A phenylalanine on a helix, in a patch it shares with leucines, a threonine and acidic glutamates, marked the site for this nanobody. The target was a transcriptional regulator from Streptosporangiaceae, possibly just one domain of it.

Target sequence: MAPTIRLRDGVPERLKKLFDCSTDMALAETIGIDQSQWSRVARGVSAPGPAFQAQLLLAVEGKDLDFYTLFEVVKGETERRSA

Starting nanobody: DVQLVESGGGLVQAGGSLRVSCAASGRTSRIRVMGWFRQAPGKEREFVAAINLINDRTYYADSVKGRFTISRDSAKNTVYLQMNSLKPEDTAVYYCAASHSIAALYTPEESKYKYWGQGTQVTVSS

The two are predicted to dock like this:
């Protein structure tokens, strides 16, 4: 599979603290990303598309967060089990 | 829920200045954006200005840039619109609006704002 972009583990929790949100629903609303899309990307079921990436980067503008603190490049993979 | 109350509208001569205020009350902790729209008779409501309550960044319609300034009082959940160099074309009902989402700042459409005030009339005479 081709390489892709994923949201880094722990980013949803970090952002909830940043925006003083208690739920993923409140966080998605604050950022302006559809709740279902947020959930799929945060769970790793879907890759973050260009609009998702842009919206999130705009939401954190002025914070000490950039593309590589939020996202990571991963090699395409078949389903692998990890420890 | 959230209530928005505008004040400070009135009659002013062209070239003059006026400041309108919007006080937010109720469950305001999740309000991320406050701003102003205006509607002249026979026209669609249009975006004027908004402020990001998280980082205080401000946004303006081109027609008011350099003449209008939006600001806020963080202690009172109140935003202000200082309107200088007023023109007859600025005559409108000015509405305060608020959103839970910072996305309201990137596409300044009415549909992005959940809460609305009743409006305050600003009339600019020749």
């Amino acid at each position: 599979m081709a390489p892709t972009i994923r949201l880094r583990d722990g980013v949803p929790e970090r952002l909830k603290k940043l925006f003083d949100c208690s739920t993923d629903m409140a966080l998605a609303e604050t950022i302006g990303i559809d709740q279902s899309q947020w959930s799929r990307v945060a769970r790793g079921v879907s890759a973050p598309g260009p609009a998702f990436q842009a919206q999130l980067l705009l939401a954190v503008e002025g914070k000490d967060l950039d593309f590589y603190t939020l996202f990571e490049v991963v090699k395409g993979e078949t389903e692998r089990r990890s420890a | 829920d959230v209530q928005l109350v505008e004040s400070g509208g009135g009659l002013v001569q062209a070239g003059g200045s006026l400041r309108v205020s919007c006080a937010a009350s109720g469950r305001t902790s999740r309000i991320r954006v406050m701003g102003w729209f205006r509607q002249a008779p026979g026209k669609e409501r249009e975006f004027v200005a908004a402020i990001n309550l998280i980082n205080d960044r401000t946004y303006y319609a081109d027609s008011v840039k350099g003449r209008f300034t939006i600001s806020r009082d963080s202690a009172k959940n109140t935003v202000y619109l200082q309107m200088n160099s007023l023109k007859p074309e600025d005559t409108a009902v000015y509405y305060c609006a608020a959103s839970h989402s910072i996305a309201a700042l990137y596409t300044p459409e009415e549909s992005k704002y959940k809460y609305w005030g009743q409006g305050t009339q600003v009339t600019v005479s020749s």

Every structure and effect described here came from comparing computed models of the complex, and none was measured. Residues are numbered sequentially along each chain, not by an antibody scheme.

In the starting model, the binder's CDR1 loop reached the target's Phe19, Ala26 and Thr30. CDR2 met the target's Phe19 and Glu61, while CDR3 lay against its Glu29, Thr30, Leu58 and Ala59. Each candidate was built from, and compared with, the best design so far, called the parent sequence.

The first candidate combined Arg32→Gln and His100→Arg, and its predicted recognition of the target was far poorer. Binder Arg32 had hydrogen-bonded to the target's Phe19 backbone and to Thr30, which it also rested against, while binder His100 had touched target Glu29. The candidate could not be placed reliably, and the pairing left it unclear which substitution was responsible.

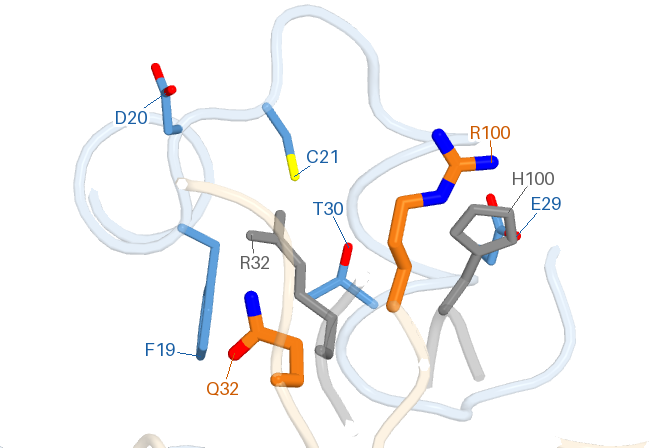
Arg32→Gln and His100→Arg near target Phe19, Glu29 and Thr30, with old side chains gray, new ones orange and target residues blue. Dashes in these pictures mark polar contacts in a single prediction; the description keeps to bonds found in a majority of the models.

With Arg57→Lys in CDR2, modelled recognition was about equal to that of the parent sequence. Lysine preserved the salt bridge to target Glu61, though not arginine's packing against it. The substitution was not kept.

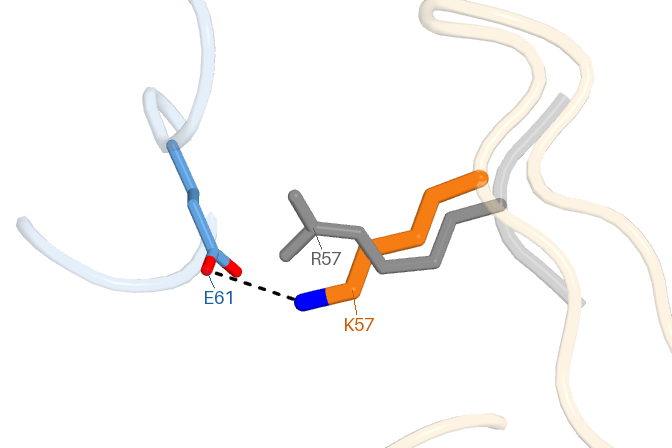
Arg57→Lys beside target Glu61.

Arg57→Glu together with Ala103→Trp produced far looser predicted binding. The former put a negative charge where arginine had paired with target Glu61, and the latter put a large ring where alanine had only grazed target Ile31 and Gly32. No dependable arrangement emerged, and repulsion, crowding or both could have been the cause.

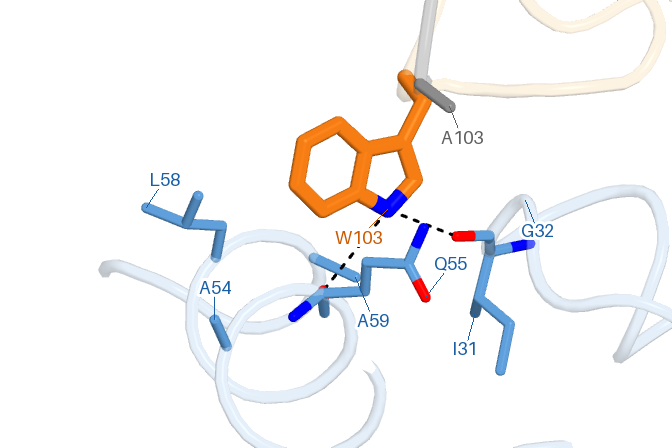
Ala103→Trp among target Ile31, Gly32, Gln55 and Leu58.

Expected affinity fell sharply following Ile102→Arg. This CDR3 isoleucine had lain against target Ala59 while its backbone hydrogen-bonded to that of target Thr30. With arginine the binder found no settled position, plausibly because a long, charged side chain was a poor fit for a nonpolar spot.

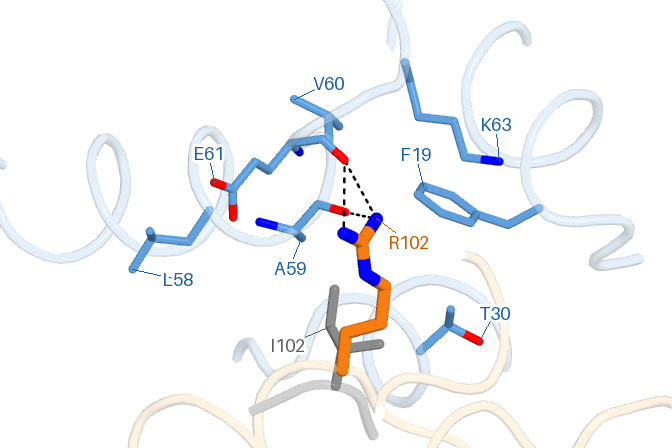
Ile102→Arg with target Phe19, Thr30 and Ala59.

The computed verdict on Ser101→Leu was much worse. The binder's serine had hydrogen-bonded to the backbone of target Glu29. Leucine is bulkier and has no hydroxyl, and either difference might explain why the complex became uncertain.

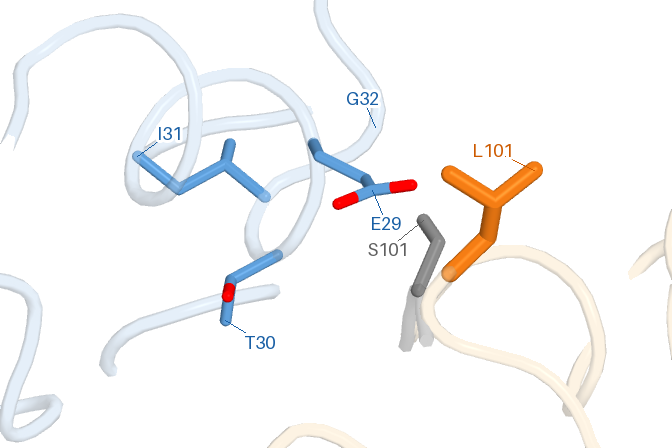
Ser101→Leu, laid onto the earlier design's pose, near target Glu29 and Thr30.

Tyr106→Trp amounted to a neutral substitution for predicted binding. Tryptophan retained the tyrosine's contact with target Leu58 and also reached target Gln55. There seemed to be room for a larger ring, but the added contact brought no clear benefit, and tyrosine stayed.

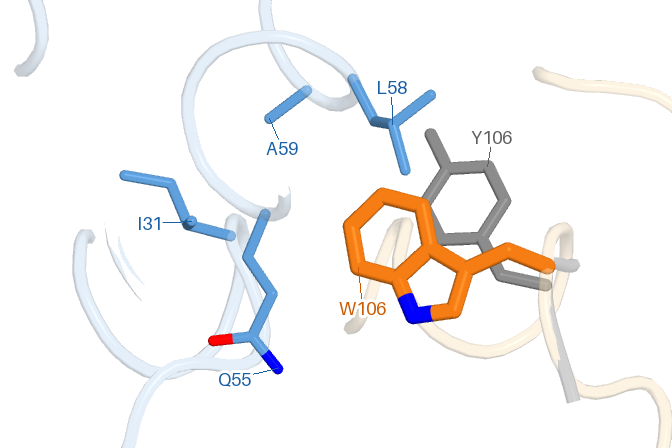
Tyr106→Trp beside target Gln55 and Leu58.

In the Ser101→Asn candidate, predicted recognition was far poorer. Asparagine can form hydrogen bonds, yet when it replaced the serine bonded to the target's Glu29 backbone, no trustworthy complex resulted. Polarity alone was apparently insufficient, which suggested that length and geometry mattered.

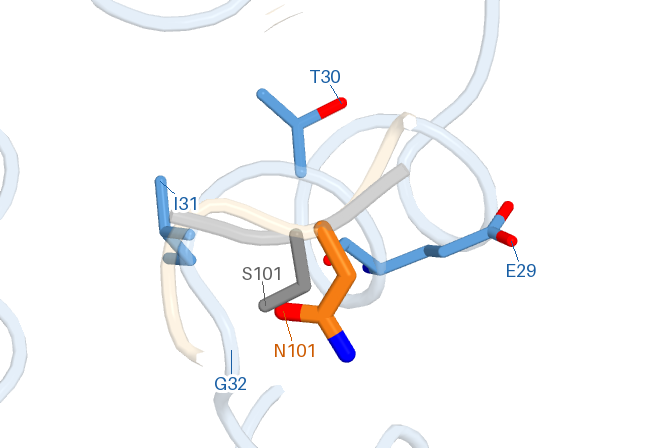
Ser101→Asn near target Glu29, Thr30 and Gly32.

With Arg32→Met, modelled recognition dropped far below that of the parent sequence, and the binder's placement became doubtful. Methionine is long and flexible, but cannot reproduce arginine's hydrogen bonds to target Thr30 and the Phe19 backbone. This lone substitution suggested that losing Arg32 could have been enough to undo the first candidate.

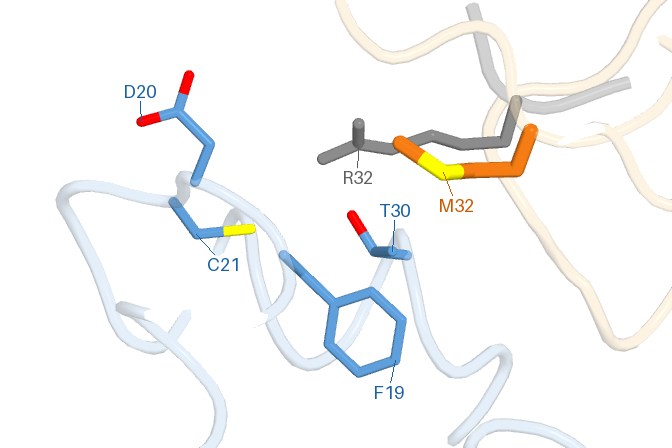
Arg32→Met near target Phe19 and Thr30.

Arg57→Tyr produced tighter predicted binding and entered the parent sequence. Tyrosine gave up the salt bridge with target Glu61 but still leaned against that residue. A positive charge was evidently dispensable here, although the contacts did not show why the ring did better.

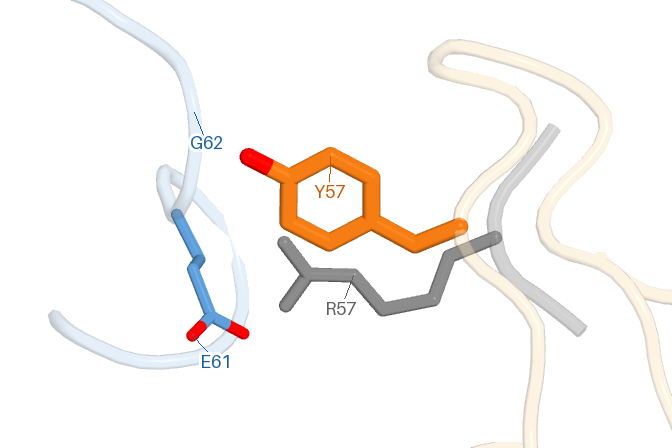
Arg57→Tyr beside target Glu61 and Gly62.

Following Arg30→Asn and Tyr106→Ser, expected affinity decreased steeply. In the new parent sequence, binder Arg30 had hydrogen-bonded to the backbone of target Asp20, and binder Tyr106 had covered target Leu58. Both replacements were shorter and may have failed to reach, but with no reliable structure their effects could not be separated.

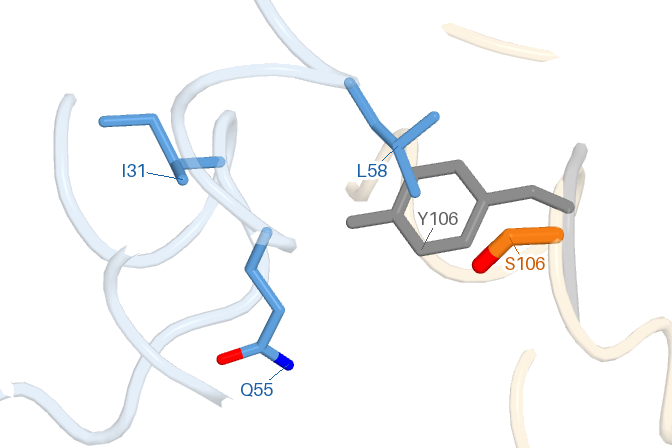
Tyr106→Ser, laid onto the earlier design's pose, near target Gln55 and Leu58.

Tyr106→Leu, in short, was predicted to be much worse, and it left the binding mode unresolved. Leucine is hydrophobic, yet it did not stand in for the ring against target Leu58. Since tryptophan had been tolerated, the position appeared to need a broad aromatic surface.

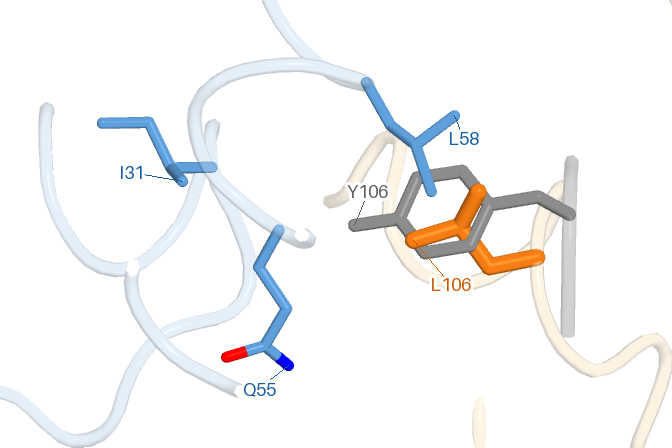
Tyr106→Leu, laid onto the earlier design's pose, near target Ile31 and Leu58.

Ile54→Phe was an upgrade to modelled binding. The CDR2 isoleucine had touched only target Phe19, whereas phenylalanine also spread onto target Leu18 and Lys63. The ring probably buried more nonpolar surface, to which even a lysine can contribute through its carbon chain. Phe54 joined Tyr57 in the parent sequence.

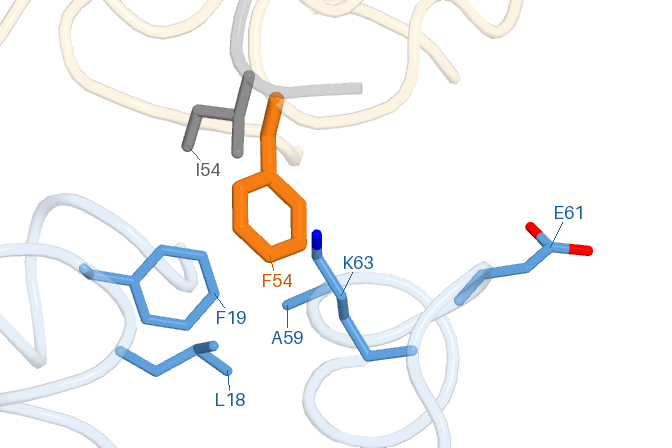
Ile54→Phe among target Leu18, Phe19 and Lys63.

In the candidate carrying Arg30→Phe and Ser101→Lys, predicted recognition was far poorer, with no convincing fit. Binder Arg30 had by now been resting on target Ala26 and forming a salt bridge with target Glu29, which phenylalanine cannot do. Lysine replaced the serine bonded to that glutamate's backbone. Earlier results made the serine a likely culprit, without clearing the other substitution.

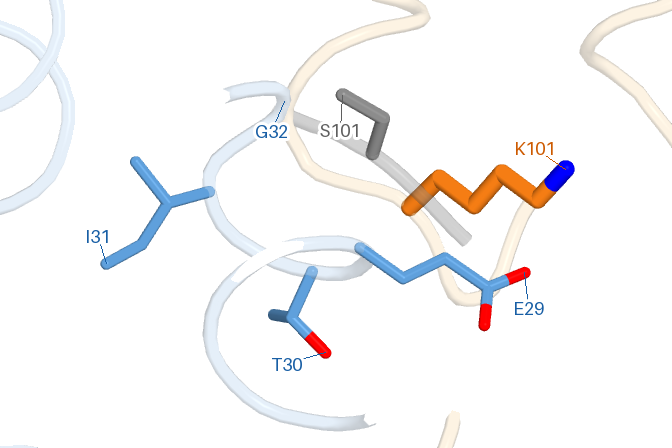
Ser101→Lys near target Glu29, Thr30 and Ile31.

With Asn55→Thr and Ser101→Gly, computed recognition was again far below that of the parent sequence. Binder Asn55 and Ser101 had hydrogen-bonded to the target backbone at Glu61 and Glu29, respectively, and without them the binder could not be positioned with any certainty. Glycine adds no bulk, so lost bonds or a floppier loop seemed likelier than crowding at position 101, though neither substitution was tested alone.

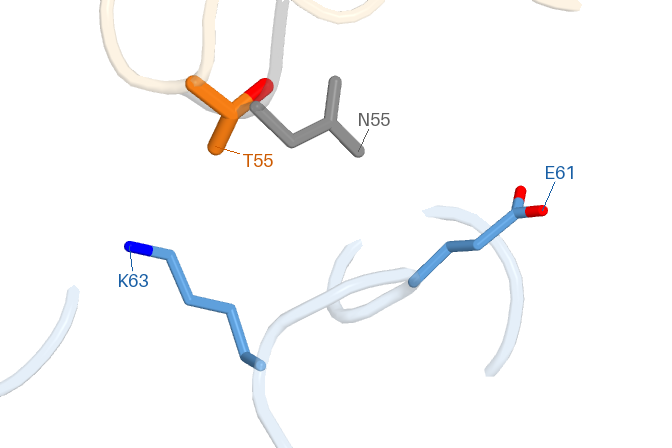
Asn55→Thr near target Glu61 and Lys63.

Tyr57→Lys produced looser predicted binding. In this parent sequence the tyrosine had no persistent contact with the target, whereas lysine lay against target Glu61 and formed a salt bridge with it. The contacts therefore did not explain the result, but it agreed with the earlier order, in which lysine matched arginine and tyrosine surpassed it.

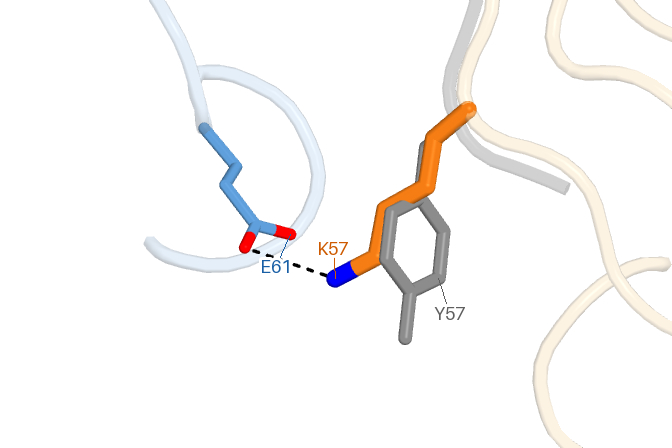
Tyr57→Lys beside target Glu61.

Following His100→Arg and Leu105→Ala, expected affinity increased greatly, and both were carried forward. Arginine kept the histidine's packing against target Glu29 and added a salt bridge, while neither residue at binder position 105 touched the target consistently. The charge pair was the more visible explanation, but alanine might have helped by altering the loop, so the credit stayed with the pair. His100→Arg had also been in the first candidate, which pointed further to the loss of Arg32 as the trouble there.

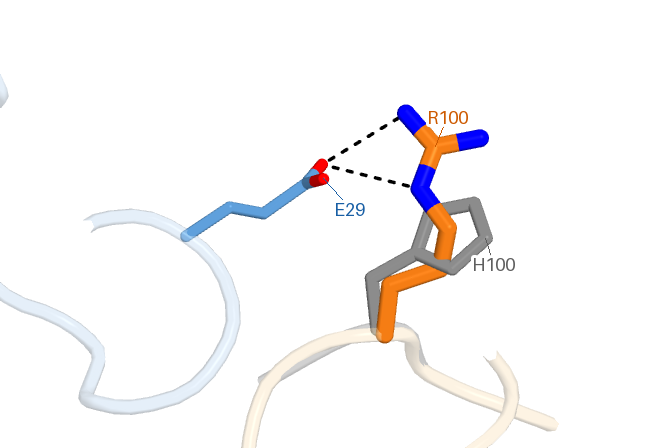
His100→Arg beside target Glu29.

In a word, the prediction for Tyr106→Phe was worse. Phenylalanine still sat against target Leu58, and the loss was milder than with leucine. The contacts showed no role for the missing hydroxyl, though the tolerance of tryptophan hinted that a ring with extra reach or a polar group suited the position. Tyrosine was retained.

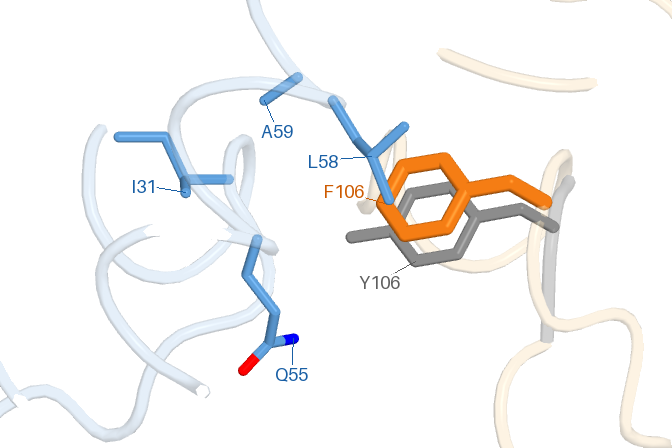
Tyr106→Phe near target Gln55 and Leu58.

The best design overall carried Ile54→Phe, Arg57→Tyr, His100→Arg and Leu105→Ala. It was predicted to bind far better than the starting nanobody, and its interface was modelled with confidence.

Final nanobody: DVQLVESGGGLVQAGGSLRVSCAASGRTSRIRVMGWFRQAPGKEREFVAAINLFNDYTYYADSVKGRFTISRDSAKNTVYLQMNSLKPEDTAVYYCAASRSIAAAYTPEESKYKYWGQGTQVTVSS

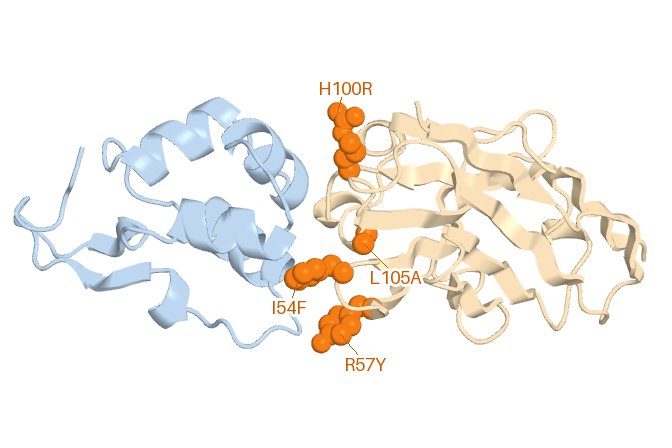
The whole final complex, with the target pale blue, the binder pale orange and side chains that differ from the start as orange spheres.

The predictions favored a binder that held the target's Glu29 and Thr30 with closely fitted polar contacts. Binder Arg32 bonded to target Thr30 and the Phe19 backbone, the small hydroxyl of binder Ser101 suited the target's Glu29 backbone, and binder Arg30 and Arg100 paired with that glutamate's charge. Binder Asn55 added a bond to the target's Glu61 backbone. The roles of binder positions 30, 55, 100 and 105 were never isolated.

Around these bonds, the models preferred nonpolar and aromatic side chains: binder Ile102 against target Phe19, Thr30 and Ala59, binder Phe54 across target Leu18, Phe19 and Lys63, and tyrosine or tryptophan at binder position 106 over target Leu58. At binder position 57 they favored tyrosine over a positive charge, despite the glutamate nearby. They argued against replacing the binder's Arg32 or Ser101, putting a bulky charge at position 102, or trimming the side chain at position 106.